Mutating an antibody Fv against signal peptidase I

The target is signal peptidase I from Actinomycetota, possibly a single domain of it: MLPLRRFVVDEDSMVPALHAGDRLIGLRMRTPRRGAIVCFPHPNRDDFWLVKRIMATPGDDVEIRNGDLSVNGRPSRDLKEDLRPLEPDGRWEVGSGEMFVLSDAHHSTRADSRKYGPVPIRGSYRVIGRTG

The starting Fv, with heavy chain (HC) and light chain (LC) each numbered sequentially: VH: EVQLQESGPSLVKPSQTLSLTCSVTGDSVTNDVWSWIRKFPGNKLEYMGYILEDGSTYYHPSLKSRISITRDTSKNQYYLQLNSVTTEDTATYYCARNDMDYWGQGTSVTVSS VL: DIVLTQSPATLSVTPGDSVSLSCRASQSVDKELHWYQQKSHESPRLLIKYADELESGIPSRFSGSGSGTDFTLSINSVETEDFGMYFCQQSISLPVTFGGGTKLEIK

The two are predicted to dock like this:
């Protein structure tokens, strides 16, 4: 058994980087990296998976204010340029074993850390390849 | 059904390069993850590395300076190359698909002068 | 690297005995622990995946249990075809690693 898992994207929260129907290979992730794409279990739904971008890692302080994302008081370099401001305002501290994640198409959905707060690293997979 | 078969020399001299072939039938080497594993005398198993669908590779850190995994999609084969072998590389070598639920039958390699 | 320690190294039994094989991980592997059987002159065969999921085609006399660091493979009423080597393997991180094996042999 390898720490690899296949995923099929079934929605458009990560456009233009990923589209519905894309096939992914994920590697079991132990150490999150800002800017990486991750597949992880939905915090409140059994057997349901989400795909998002990691914006912050353990020990980081995250703020959305006036449409902008900052990490540790500095503008995030991992936020995809988007014509629409981020909403809602909020502040989060990323705990041990957690990560802060956003959709790339953040105006289309809030099904990310804006809704759930930081999410567990345990059981997540970093996207390392696409097959189709 | 998927089948894997290792082939290559059974005897290699120290300092030479060990080259092994895995022939795959029933699947394409471009459709999955393909691994090399070896079993030393005394039943110690070591995972050596893989090649992904897109041709990217992973190598065990202890082998990284000496190992290469490649493929030939036209022959539906993938390969192990291990440089600068020593007697410590004497083992049975296995190719395997995916989550290592499909293994070849193994090929015994002795490194000896 | 995550070290897997299997015990006992050798287990001598009579067919019909029930046995348990131990695998201990140097750190938590959650349920990412798998069991393989390797008979003489054969390739390894996957028996149990994710600590307790029986692989398709494997007899129900095999079962697995455990989570975290301590894992057990159980064989209810050993049959003559069960003699051979048994390996545990973790898949929580690369490089994946194997235990040193337990040899199950006829008494």
């Amino acid at each position: 058994m390898l720490p690899l898992r296949r995923f099929v994207v079934d929605e458009d929260s990560m456009v233009p980087a990923l589209h519905a129907g894309d096939r992914l290979i994920g590697l079991r992730m132990r150490t999150p990296r800002r800017g990486a794409i991750v597949c992880f279990p939905h915090p409140n739904r059994d057997d349901f998976w989400l795909v998002k971008r990691i914006m912050a890692t353990p020990g980081d302080d995250v703020e959305i204010r006036n449409g902008d994302l900052s990490v540790n008081g500095r503008p995030s370099r991992d936020l995809k340029e988007d014509l629409r401001p981020l909403e809602p305002d909020g502040r989060w501290e990323v705990g041990s074993g957690e990560m802060f994640v956003l959709s790339d198409a953040h105006h289309s959905t809030r099904a990310d850390s804006r809704k759930y707060g930081p999410v567990p690293i345990r059981g997540s997979y970093r996207v390392i390849g696409r097959t189709g | 059904e998927v089948q894997l078969q290792e082939s290559g020399p059974s005897l290699v001299k120290p300092s030479q390069t060990l080259s092994l072939t895995c022939s795959v039938t029933g699947d394409s080497v471009t459709n999955d993850v393909w691994s090399w594993i070896r079993k030393f005398p005394g039943n110690k198993l070591e995972y050596m590395g893989y090649i992904l669908e897109d041709g990217s590779t992973y190598y065990h850190p202890s082998l990284k300076s000496r190992i290469s995994i490649t493929r030939d999609t036209s022959k539906n084969q993938y390969y192990l190359q291990l440089n600068s072998v020593t007697t410590e590389d004497t083992a049975t070598y296995y190719c395997a698909r995916n989550d290592m639920d499909y293994w070849g039958q193994g090929t015994s390699v002795t490194v000896s002068s | 690297d995550i070290v897997l320690t299997q015990s006992p190294a050798t287990l001598s039994v009579t067919p019909g005995d029930s046995v348990s094989l131990s695998c201990r991980a140097s750190q938590s592997v959650d349920k990412e622990l798998h069991w393989y059987q390797q008979k003489s002159h054969e390739s390894p065969r996957l028996l149990i995946k994710y600590a307790d999921e029986l692989e398709s085609g494997i007899p129900s006399r095999f079962s697995g249990s455990g989570s975290g660091t301590d894992f057990t493979l159980s064989i209810n009423s050993v049959e003559t075809e069960d003699f051979g080597m048994y390996f545990c393997q973790q898949s929580i991180s690369l490089p994946v690693t194997f235990g040193g094996g337990t040899k199950l042999e006829i008494k």

All structures and binding effects here come from computation rather than measurement.

The first design combines HC V33I, HC Y50H and LC S91A, and is expected to weaken the complex. Originally, HC V33 rests on target L4, HC Y50 grazes L2, L4 and I128, and LC S91 lies against M1 and L2. The mutant has no reliable bound structure, so the contacts cannot say which change matters.

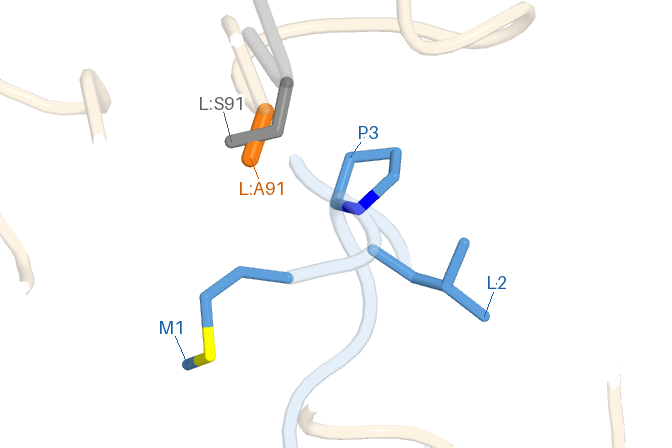
LC S91A beside target M1, L2 and P3, with the old side chain gray, the new one orange and target residues blue. These views use one predicted model apiece and draw its polar contacts as dashes; the discussion ignores those that don't recur across predictions.

If HC L52F and LC H34Y were made, binding would probably be badly compromised. HC L52 in CDR-H2 meets target I128, and LC H34 meets M1. Larger rings may crowd either contact, though no dependable pose emerges to show it.

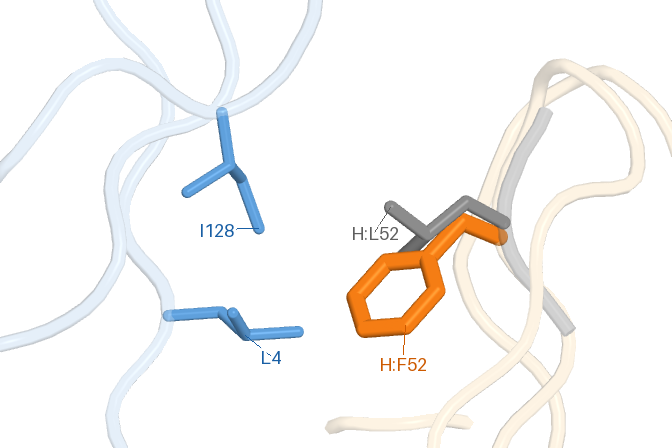
HC L52F overlaid on the earlier pose, with target L4 and I128.

With LC S91H alone, predicted affinity trails far behind that of the current lead, still the starting Fv. The model cannot place this variant confidently. I infer that the spot in CDR-L3 where serine meets target M1 and L2 has little room for an imidazole.

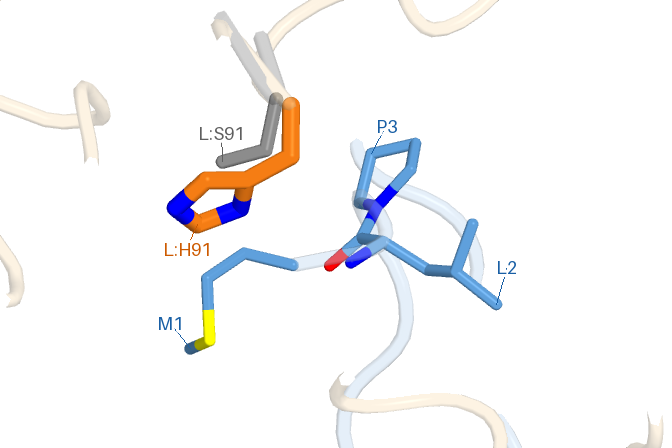
LC S91H overlaid on the earlier pose, with target M1, L2 and P3.

HC N98W with LC H34M is expected to weaken the complex greatly. HC N98 in CDR-H3 only brushes target L2, while LC H34 sits against M1. Hydrophobic replacements might seem suited to such neighbors, but the binding mode becomes uncertain, perhaps because their shapes do not fit.

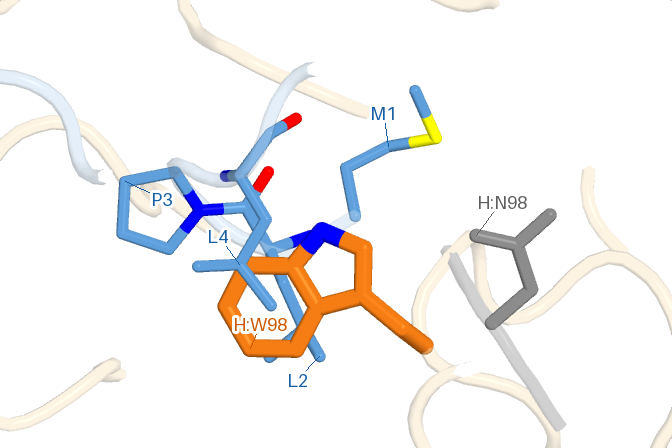
HC N98W overlaid on the earlier pose, with target M1, L2, P3 and L4.

Making HC E53R and LC H34D would probably impair binding severely. HC E53 forms a salt bridge with target R6 and touches I25 and T131. No convincing complex remains, but an arginine there would face a like charge, and the aspartate would put a charge beside the greasy side chain of target M1.

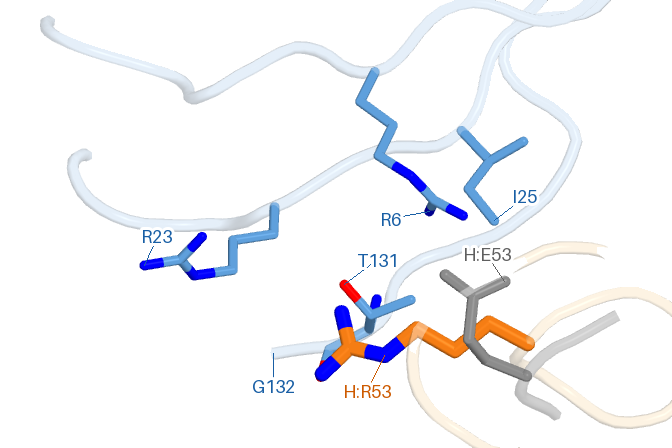
HC E53R overlaid on the earlier pose, with target R6, R23, I25, T131 and G132.

The affinity predicted for HC N98E exceeds that of the current lead. The asparagine hardly reached target L2, whereas the longer, charged glutamate forms a salt bridge with R6, already the partner of HC D32 and E53. HC L52 also picks up target I25. The added charge pairing is the likely reason, and this design becomes the current lead.

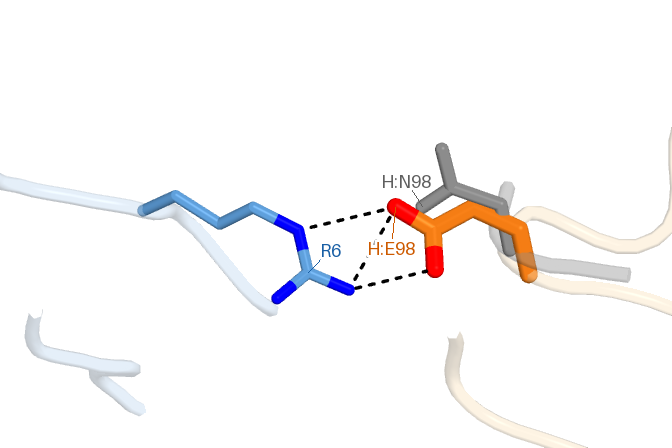
HC N98E with target R6.

HC M100F is expected to destabilize the complex substantially. The methionine contacts target M1 in the starting structure, and with phenylalanine no trustworthy pose is found. A rigid ring may be too bulky for a space that a flexible chain can share.

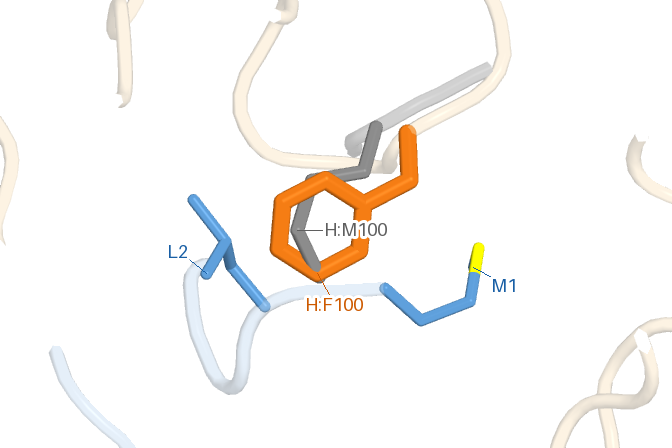
HC M100F overlaid on the earlier pose, with target M1 and L2.

Were HC E98N, LC D30E and LC L94N made together, binding would probably suffer. Reverting HC 98 gives up its salt bridge to target R6, and LC N94 keeps P3 but loses the leucine's hydrophobic contact with L27. LC E30 retains the bridges to target R28 and R122 and adds packing on R122, while HC Y50 gains L2. The two losses plausibly outweigh these gains.

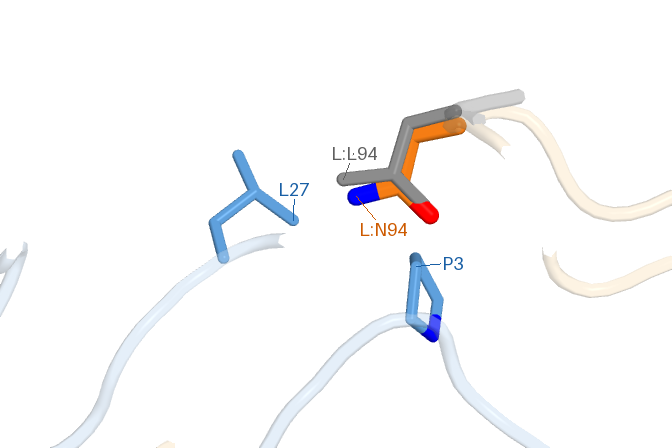
LC L94N with target P3 and L27.

For HC N31P, HC Y50V and LC S91D, computed affinity falls far short of the current lead's. HC N31 and Y50 make only glancing contacts, with target R6 and with L2, L4 and I128 respectively. Without a credible new pose the cause is open, though a carboxylate at LC 91 seems ill suited to target M1 and L2.

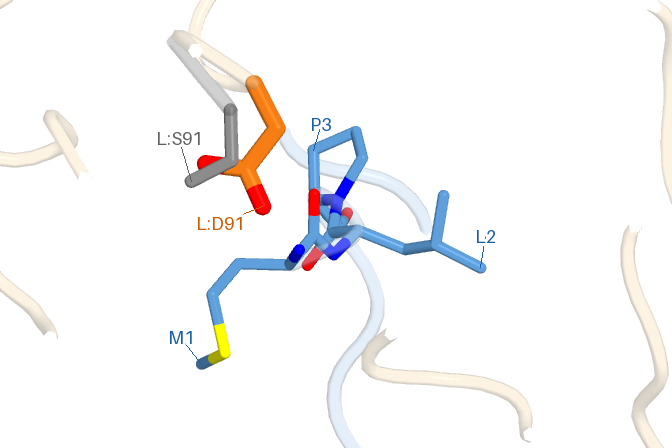
LC S91D overlaid on the earlier pose, with target M1, L2 and P3.

HC V33I, HC E98A and LC S93L together are expected to loosen the complex. The isoleucine adds target I25 to its L4 contact, and LC L93 lies on R30 as the serine did. HC A98 trades the R6 salt bridge for packing on L2, which HC Y50 and M100 now also meet. HC D99 lets go of target M1, and LC V96 of P3. The extra hydrophobic contact apparently cannot repay these losses.

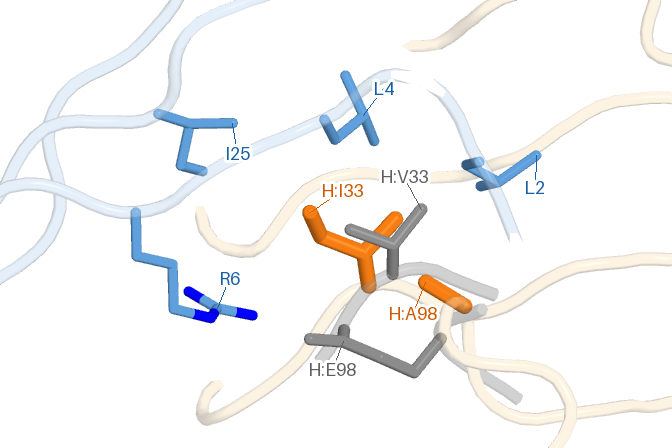
HC V33I and E98A with target L2, L4, R6 and I25.

If LC S28D were made alone, binding would probably be essentially untouched. Neither serine nor aspartate at this CDR-L1 position holds a steady contact with the target, so the current lead stands.

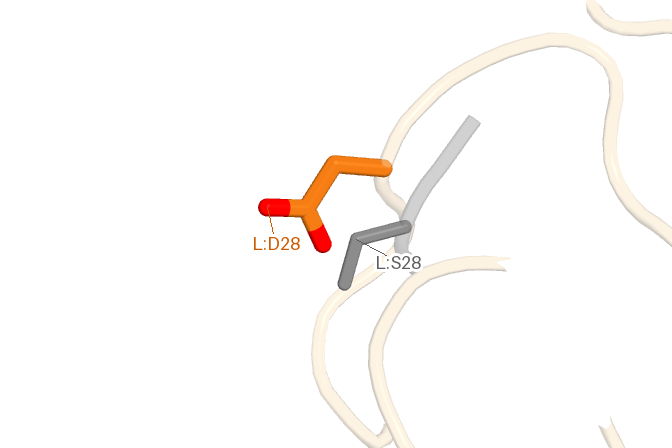
LC S28D, with no target residue near enough to be drawn.

Combining LC S28D, D30E and S93Q gives a predicted affinity above the current lead's. The backbone of LC D28 now hydrogen-bonds to target R30, and the longer LC E30 packs against R122 while keeping both salt bridges. LC Q93 only skims target P3 and R30, where serine packed on R30. LC I92 settles onto target R28 and R30, as LC E32 loses its packing on R28. The loops seem to fit these arginines better, though no one mutation can be credited. All three carry forward.

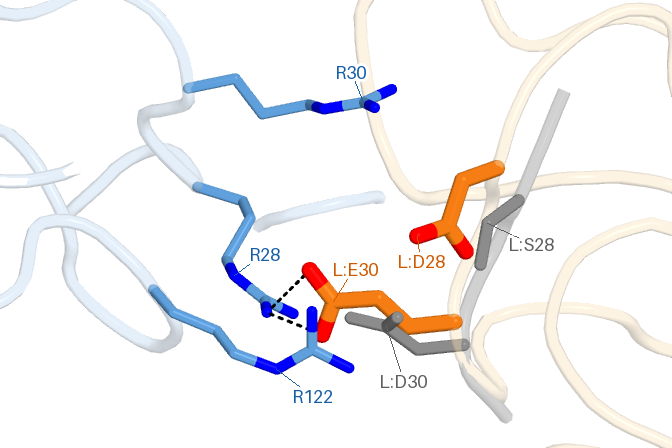
LC D30E and S28D with target R28, R30 and R122.

LC D28L, S91T and L94I are expected to weaken the complex sharply. In the current lead, these positions contact target R30, M1 and L2, and P3 and L27, respectively. The variant cannot be placed with confidence. Threonine and isoleucine both branch close to the backbone, which may disturb the fit of CDR-L3.

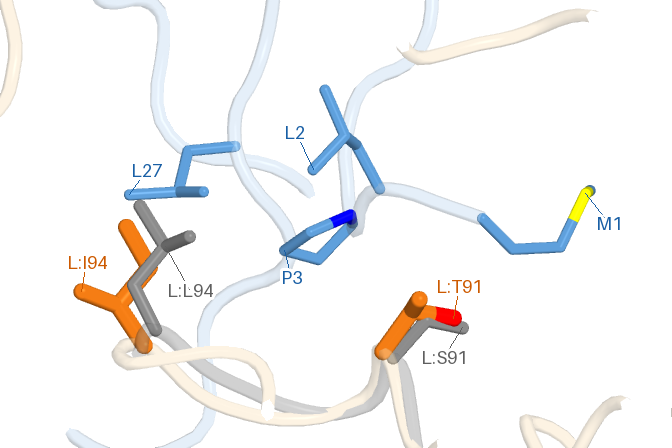
LC S91T and L94I overlaid on the earlier pose, with target M1, L2, P3 and L27.

With HC D54N and D99G, binding would probably improve. HC D54 barely reached target G129 and R130, whereas asparagine, whose amide can donate a hydrogen bond, engages the R130 backbone. HC G99 gives up the aspartate's packing and backbone hydrogen bond with target M1, and LC Q89 also stops packing there. The new bond may help, or glycine may relax the loop, but the two are not separated. This becomes the current lead.

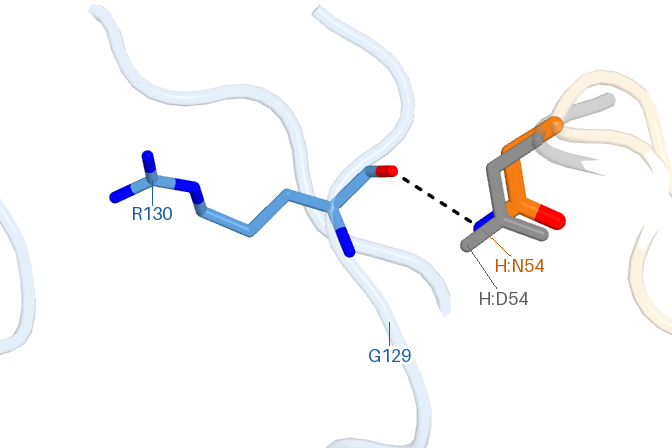
HC D54N with target G129 and R130.

The modelled affinity with HC M100D and LC E30D trails that of the current lead. HC M100, by now only brushing target M1 and L2, gives way to an aspartate that hydrogen-bonds to the M1 backbone. LC D30 keeps the glutamate's contacts with target R28 and R122, while HC Y50, LC E32 and LC L46 gain packing. These contacts do not explain the decline, though burying a charge could be costly.

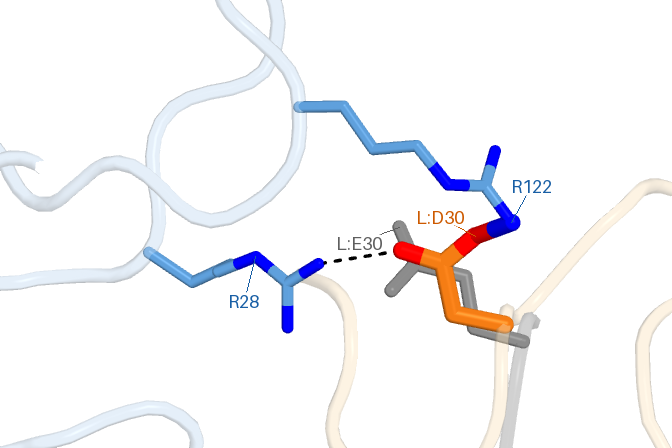
LC E30D with target R28 and R122.

HC N54T with LC D28L is expected to leave the complex about as stable as before. Threonine swaps the hydrogen bond to target R130 for packing on T131, and HC L52 regains I128. LC L28 keeps the backbone hydrogen bond to target R30, so that bond does not need aspartate. The current lead stays.

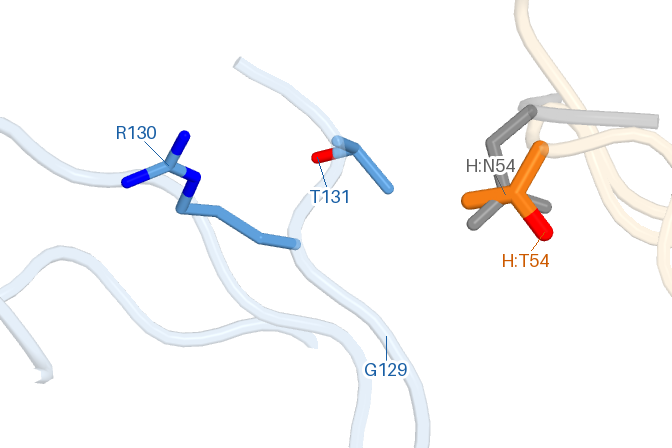
HC N54T with target G129, R130 and T131.

The best design overall carries HC D54N, N98E and D99G with LC S28D, D30E and S93Q. It is predicted to bind far better than the starting Fv, with moderate confidence in the interface: VH: EVQLQESGPSLVKPSQTLSLTCSVTGDSVTNDVWSWIRKFPGNKLEYMGYILENGSTYYHPSLKSRISITRDTSKNQYYLQLNSVTTEDTATYYCAREGMDYWGQGTSVTVSS VL: DIVLTQSPATLSVTPGDSVSLSCRASQDVEKELHWYQQKSHESPRLLIKYADELESGIPSRFSGSGSGTDFTLSINSVETEDFGMYFCQQSIQLPVTFGGGTKLEIK

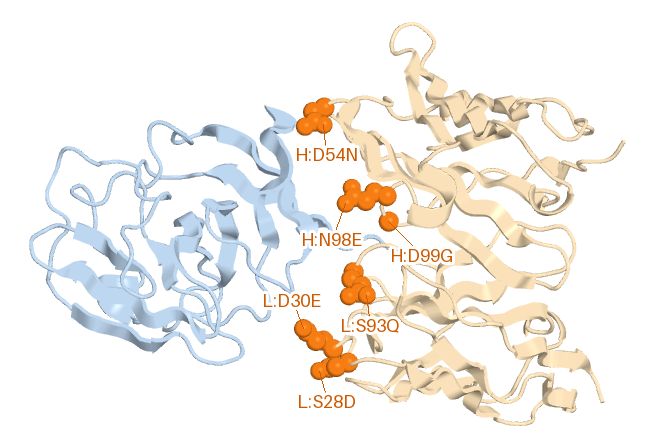
The whole final complex, with the target pale blue, the binder pale orange and side chains that differ from the start as orange spheres.

The predictions favor a binder that cradles the target's hydrophobic N-terminal residues and meets its arginines with carboxylates. HC D32, E53 and E98 pair with target R6, and E98 is the one gain shown by a single mutation. LC E30 and E32 pair with R28, with E30 also reaching R122. LC I92 packs on R28 and R30, and LC Q93 hydrogen-bonds to R30 in the final model. HC 54 appears to accept either asparagine or threonine, and the side chain at LC 28 seems to matter little.

Target M1 through L4 are held by LC H34, Y50, S91, L94 and V96 and HC V33, Y47 and Y50, with LC Y36 and Q89 hydrogen-bonding to the M1 backbone. Here the predictions favor keeping serine at LC 91, histidine at LC 34 and methionine at HC 100. Every design that changes one of them scores worse, though only LC S91H and HC M100F do so alone. They argue against bulky rings at those positions and, less directly, against new charges near target M1, a polar residue at LC 94, or losing an acid that faces R6.